The target is a putative pre-16S rRNA nuclease from Gammaproteobacteria: MTDPSFQRILGFDFGTKRIGVASAQAITGTATPLAPIPARDGIPDWDKLDALLHEWKPEALVVGLPLNMDDTESELSRLARKFARRMAARFRLPVFMCDERLSSHSARGLLMELQDRRKGKLPSLDSTAAVFIAEAWLADPQRIAP

The starting design is a 68-residue minibinder: NIEELEEELAAIAILLIRALREMIRLKRAGKGSPRFRRQMKRLKKVFEQYLELFIEVAEELEEAKRRQ

The predicted pose of the binder on its target:
Amino acid sequence: MTDPSFQRILGFDFGTKRIGVASAQAITGTATPLAPIPARDGIPDWDKLDALLHEWKPEALVVGLPLNMDDTESELSRLARKFARRMAARFRLPVFMCDERLSSHSARGLLMELQDRRKGKLPSLDSTAAVFIAEAWLADPQRIAP
Amino acid sequence: NIEELEEELAAIAILLIRALREMIRLKRAGKGSPRFRRQMKRLKKVFEQYLELFIEVAEELEEAKRRQ
Repeated sequence: MTDPSFQRILGFDFGTKRIGVASAQAITGTATPLAPIPARDGIPDWDKLDALLHEWKPEALVVGLPLNMDDTESELSRLARKFARRMAARFRLPVFMCDERLSSHSARGLLMELQDRRKGKLPSLDSTAAVFIAEAWLADPQRIAP
Repeated sequence: NIEELEEELAAIAILLIRALREMIRLKRAGKGSPRFRRQMKRLKKVFEQYLELFIEVAEELEEAKRRQ
């Protein structure tokens, strides 16, 4: 049980070349996609992240945890946790992991396929997975450590 | 190709509906709060971007049907 509750969060879909971002309000339970943060070999553009945090002033950060189908972690999982720990150290905010497989959105497959086929067309489209991560976490906020 | 474009239109329509529902929820929840106003402004731009993509893909579908 989260007490106190967090009203504003940012959700992150980690990738080695770009990181999807979504801004969410607990009162609505929904998230809005933001422009992705560029990354190089998993290292984000920290200046853009600083500006993002200043603009949105989130109370907590949520990072998707991309687990294999057999519940094992991959190299990407390990890098996502490292990214989360770096944010925790830099911004001194609570940072949680969210199992990306727990998103129960009925149209998720269709939306991810759209994102893949139209990759790079729209910044907001490239942050679609971050929206699902933020919304899944708000629906069942578990305090999973990086 | 035609089936893929139809699937894309369906997916974008879902995104449009979700954005609209969030706008409605924000309007009901927000009373001029700077945070809600910022999110509403962003969400309106997101909606416009999805609509532009929808129209673009719809035009691609019409062109594909003409070649069939």

The binder lays two helices across the target. The first runs from the target's Arg117 and Arg118, past Leu114, Leu111 and Leu110, toward Thr30. The second stretches from the target's Glu55 and Trp56, over Thr32 and Pro33, to Lys121 and Leu122. All structures and binding outcomes here are computed predictions, with no assay behind them.

## Positions 38 and 42

What do Arg38Lys and Arg42Gln do to the starting design? The pair is predicted to be neutral and is not kept. In the second helix, Lys38 trades a hydrogen bond to the backbone of target Glu55 for a salt bridge with that residue. Gln42 preserves the arginine's hydrogen bond to the target's Pro33 backbone, which needs no positive charge.

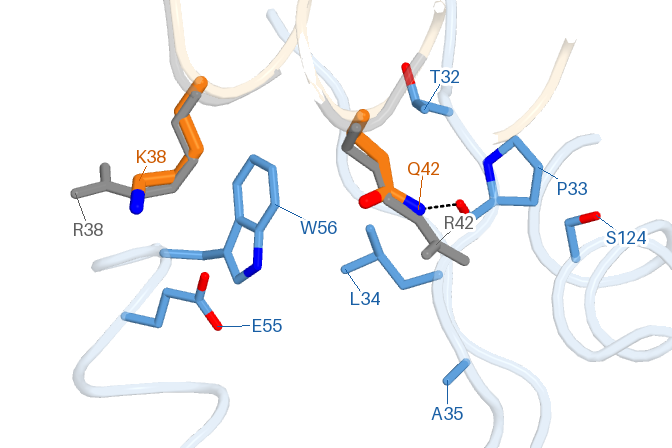
Arg38Lys and Arg42Gln near target Pro33, Glu55 and Trp56, with old side chains gray, new ones orange and target residues blue. Throughout, dashed lines are the polar contacts of just the one model drawn; the description keeps to bonds found in a majority of the models.

## Positions 8 and 22

How do Glu8Asp and Glu22Asn fare in the first helix? They are predicted to be beneficial, and this candidate becomes the current lead. The shorter Asp8 still forms salt bridges with target Arg117 and Arg118. Asn22 touches target Thr30 but gives up the glutamate's hydrogen bonds to Thr30 and Thr32. These contacts do not readily explain the gain.

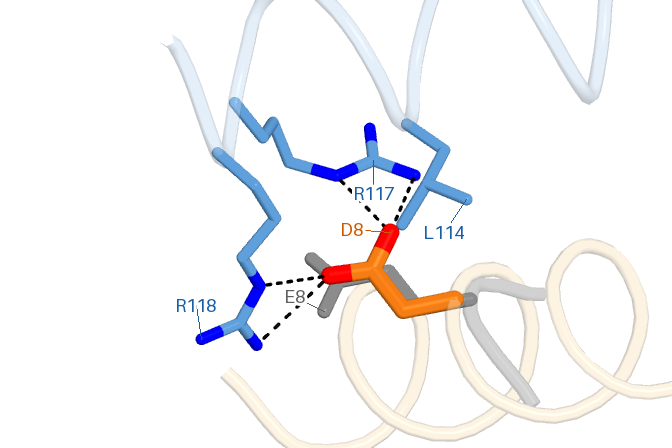
Glu8Asp beside target Leu114, Arg117 and Arg118.

## Position 22

What happens with Asn22Tyr? The prediction is strongly deleterious. The ring leaves target Thr30 for Pro33, Leu125 and Val131, the binder shifts, and its Arg18 loses a salt bridge to target Glu135. Tyrosine is probably too bulky for the original arrangement.

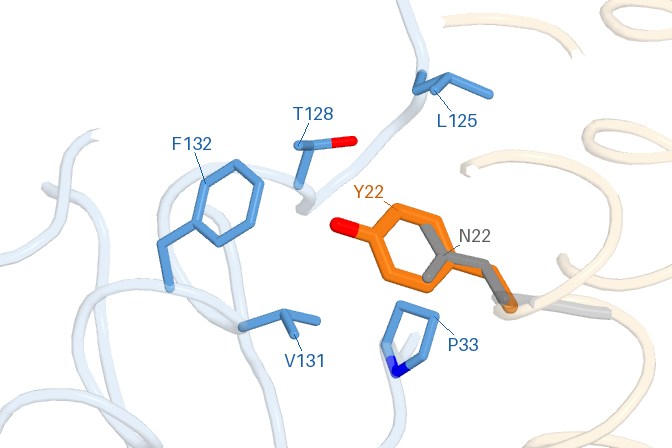
Asn22Tyr near target Pro33, Leu125 and Val131, with the old binder laid onto the new pose.

## Positions 4 and 56

Does anything change with Glu4Arg and Glu56Asp? Together they are predicted to be deleterious. Position 4 rests against target Arg117, so an arginine there brings like charges together. In the second helix, the shorter Asp56 loses the salt bridge to target Lys121. Either could contribute.

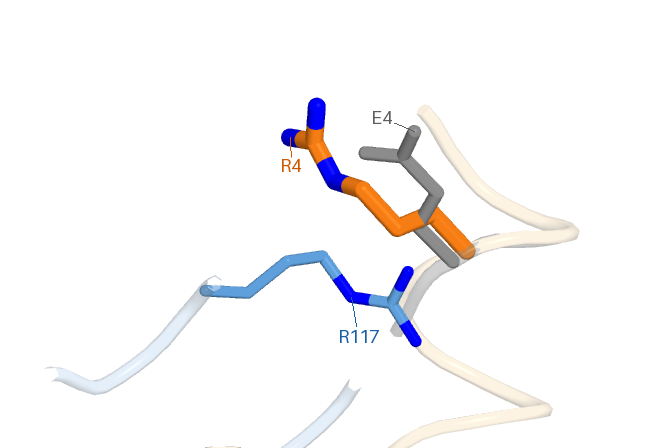
Glu4Arg beside target Arg117.

## Positions 10 and 11

What follows from Ala10Val and Ala11Val? A strongly deleterious effect is predicted. Position 10 only grazed the target, and valine makes no lasting contact there. Val11 adds target Leu111 to the alanine's contacts with Leu110 and Leu114, but binder Leu15 loses Leu111 and binder Glu7 loses its salt bridge to target Arg117. Branched side chains may crowd this close approach, and valine also favors helices less than alanine does.

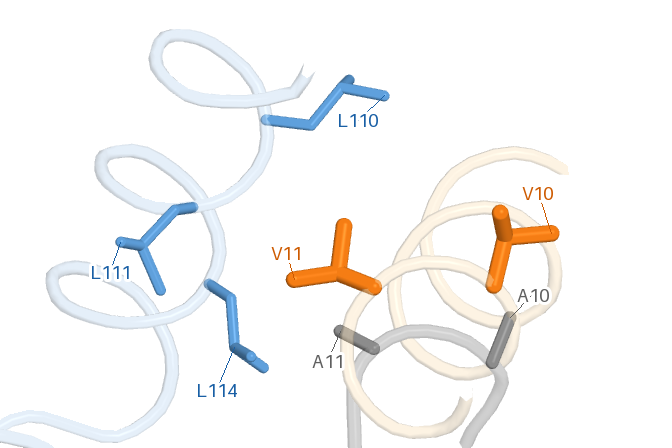
Ala10Val and Ala11Val facing target Leu110, Leu111 and Leu114.

## Positions 49 and 50

Do Gln49Glu and Tyr50Phe make a difference? They are predicted to be neutral, so the current lead stands. Glu49 keeps the hydrogen bond to target Ser124. Phe50 stays against target Leu122 and also reaches Ser124 and Leu125, suggesting that the tyrosine hydroxyl is dispensable.

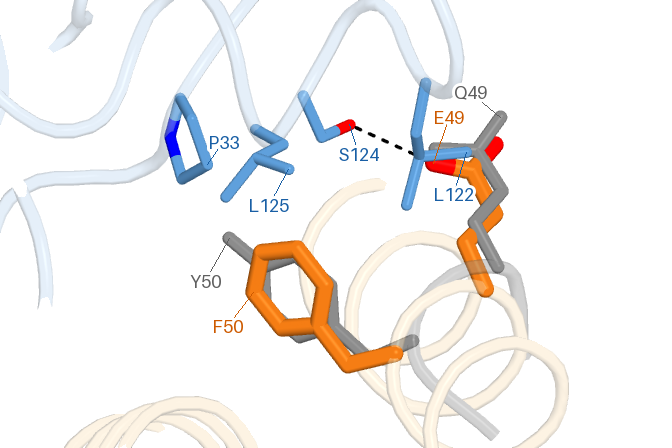
Gln49Glu and Tyr50Phe near target Leu122, Ser124 and Leu125.

## Positions 4 and 50

What about Glu4Asp with Tyr50Ala? This candidate is predicted to be strongly deleterious. No reliable bound structure emerges, so its contacts are unknown. Before, Glu4 met target Arg117 and Tyr50 met target Leu122. Aspartate preserves the charge, whereas alanine removes a whole ring, making position 50 the likelier, though unproven, cause.

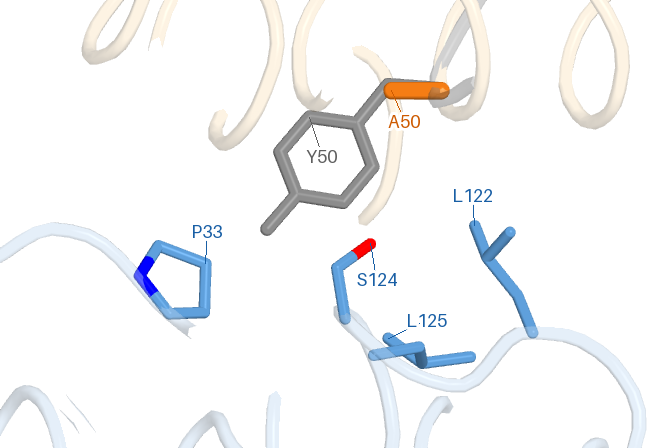
Tyr50Ala laid onto the earlier design's pose, near target Pro33, Leu122 and Leu125.

## Positions 11 and 39

Where do Ala11Gly and Gln39Glu take the design? The combination is predicted to be beneficial, and both substitutions join the current lead. Glu39 keeps the glutamine's hydrogen bonds to target Gln25 and Thr32 and adds a salt bridge to target Arg8. Gly11 only brushes the target leucines that alanine rested against. The charge pair is a plausible reason, but extra room at position 11 could also matter.

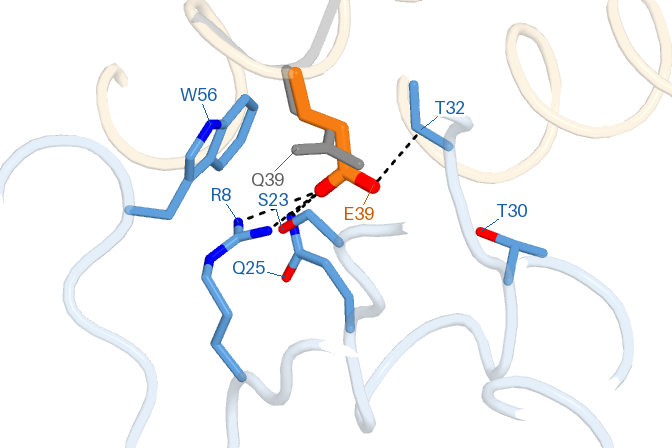
Gln39Glu among target Arg8, Gln25, Thr32 and Trp56.

## Position 38

What does Arg38Leu do alone? It is predicted to be beneficial and is carried forward. Leucine gives up the current lead's salt bridge to target Glu55 but still lies against Glu55 and Trp56. A nonpolar side chain may suit the tryptophan better, and it removes positive charge from the vicinity of target Arg8.

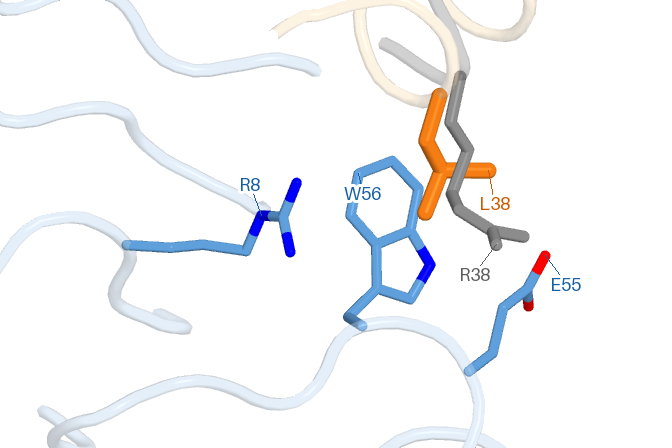
Arg38Leu near target Arg8, Glu55 and Trp56.

## Positions 15 and 46

How does the binder respond to Leu15Lys and Val46Ala? The predicted effect is strongly deleterious, with no dependable placement on the target. Leu15 had rested on target Leu111, and Val46 on target Pro33 and Ser124. Putting a charge against a leucine and trimming a nonpolar contact could both be costly.

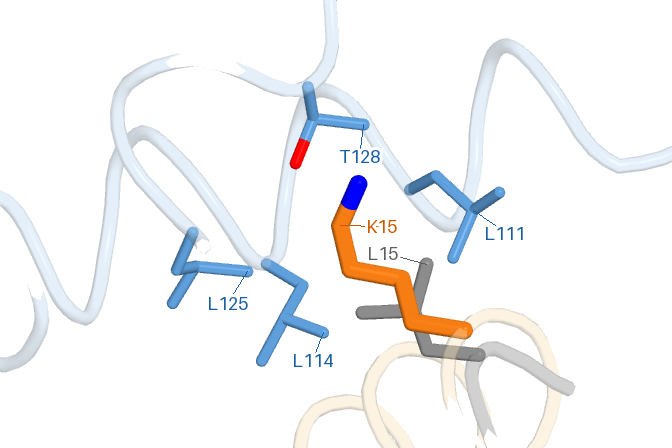
Leu15Lys laid onto the earlier design's pose, near target Leu111, Leu114 and Leu125.

## Positions 25 and 26

What comes of Arg25Lys and Leu26Tyr, late in the first helix? They are predicted to be deleterious. Lys25 keeps the contacts with target Thr28 and Thr30, and Tyr26 settles against Thr28, which leucine only skimmed. Farther away, binder Glu39 loses its salt bridge to target Arg8 while binder Arg35 approaches that same positive charge, which may explain the decline.

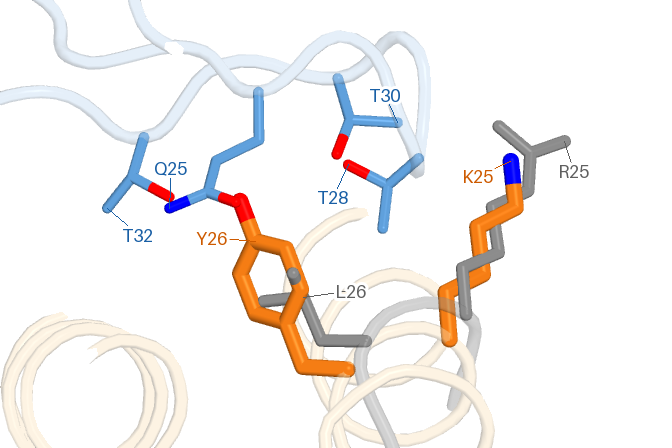
Arg25Lys and Leu26Tyr near target Gln25, Thr28 and Thr30.

## Positions 4 and 7

What is the effect of Glu4Ala and Glu7Arg? It is predicted to be neutral, and neither is adopted. Ala4 still touches target Arg117. Glu7 paired with that arginine while sitting near target Glu113; Arg7 pairs with Glu113 while sitting near Arg117. Attraction and repulsion swap partners and probably balance out.

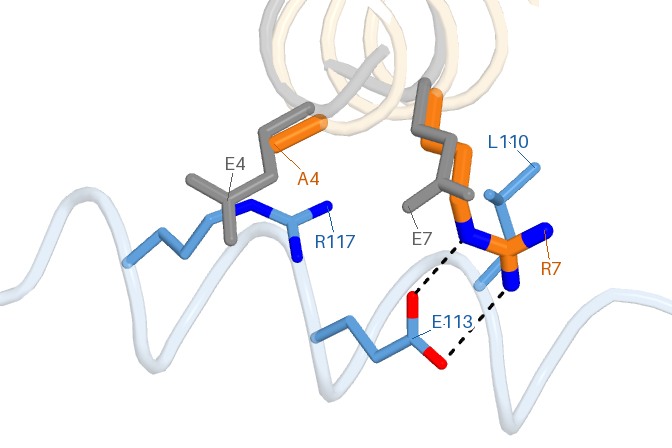
Glu4Ala and Glu7Arg beside target Leu110, Glu113 and Arg117.

## Position 56

How much does Glu56Ala matter? The substitution is predicted to be neutral, leaving the current lead in place. The salt bridge to target Lys121 disappears, so it seems to contribute little. That points toward Glu4Arg as the problem in the earlier pairing with Glu56Asp, although aspartate need not behave like alanine.

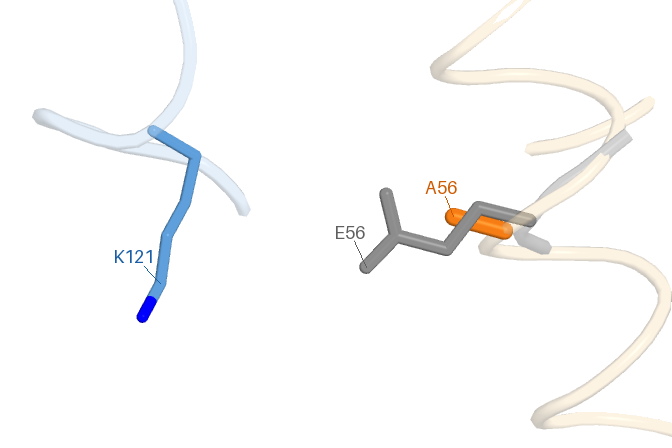
Glu56Ala beside target Lys121.

## Positions 15 and 60

How do Leu15Gln and Glu60Lys perform? They are predicted to be strongly deleterious, and the binder cannot be placed with confidence. Glutamine makes the contact with target Leu111 polar, and lysine reverses a charge that paired with target Arg118. Both polar replacements of Leu15 accompany large predicted losses, though neither is tested alone.

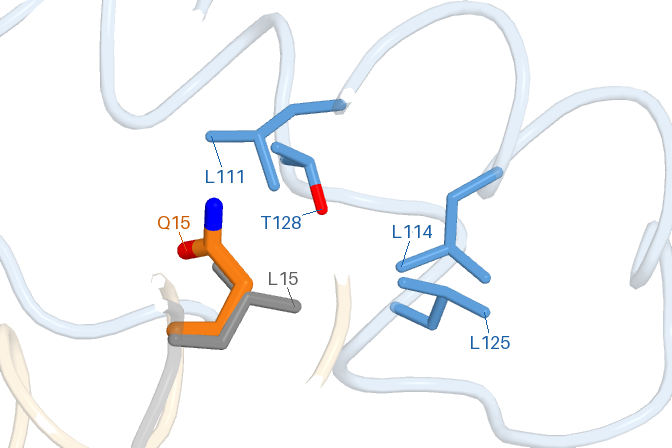
Leu15Gln laid onto the earlier design's pose, near target Leu111, Leu114 and Leu125.

## Positions 8 and 56

What do Asp8Glu and Glu56Asn bring? The outcome is predicted to be deleterious. Glu8 keeps the salt bridge to target Arg118 but loses the one to Arg117, and Asn56 lets go of target Lys121. Binder Glu39 also loses its pairing with target Arg8. Since alanine is tolerated at 56, the longer side chain at 8 is the likelier cause.

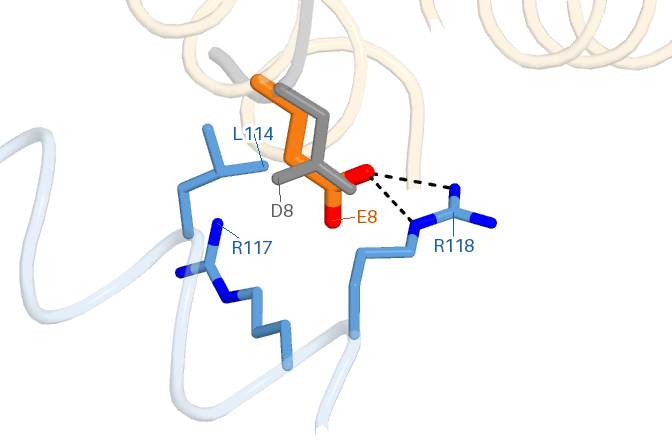
Asp8Glu beside target Leu114, Arg117 and Arg118.

## Positions 39 and 43

What happens with Glu39Leu and Leu43Pro? This pair is predicted to be deleterious. Leu39 loses the salt bridge to target Arg8 and the hydrogen bond to target Gln25, and binder Leu38 comes away from target Glu55 and Trp56. Pro43 still touches target Thr32, but proline lacks a backbone hydrogen bond donor and may distort the helix.

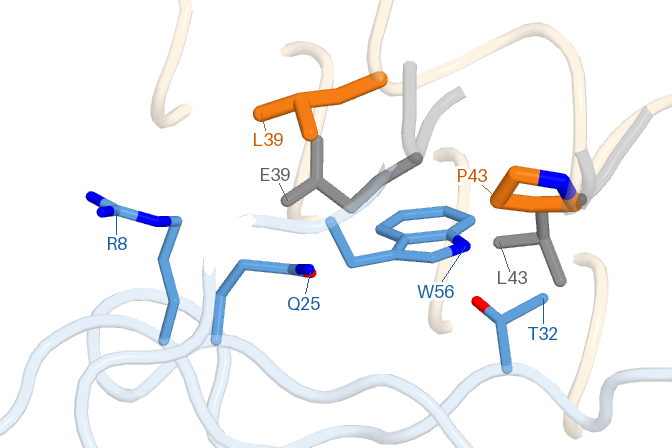
Glu39Leu and Leu43Pro near target Arg8, Gln25, Thr32 and Trp56.

## The overall best

The best design carries Glu8Asp, Ala11Gly, Glu22Asn, Arg38Leu and Gln39Glu. It is predicted to bind far better than the starting design, with a confidently modelled interface.

Its sequence is: NIEELEEDLAGIAILLIRALRNMIRLKRAGKGSPRFRLEMKRLKKVFEQYLELFIEVAEELEEAKRRQ

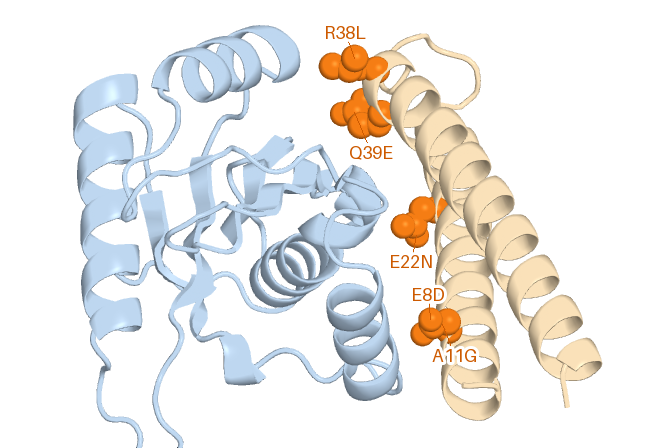
The final complex, with the target pale blue, the binder pale orange and side chains that differ from the start as orange spheres.

## What this target wants

The predictions favor nonpolar contacts flanked by well-placed acids. On the binder, that means leucine at 15 against target Leu111, leucine at 38 against target Trp56, valine at 46 against target Pro33, and an aromatic ring at 50 against target Leu122. Aspartate at 8 suits target Arg117 and Arg118, and glutamate at 39 suits target Arg8 and Gln25. Positions 11 and 22 appear to prefer small side chains. Of these preferences, only those at 22 and 38 have support from single substitutions.

There seems to be freedom at binder positions 7, 42, 49 and 56. The predictions argue against tyrosine at 22 and, less directly, against polar residues at 15, branching at 10 and 11, alanine at 46 or 50, proline at 43, and positive charges at 4 or 60, which face the target's arginines.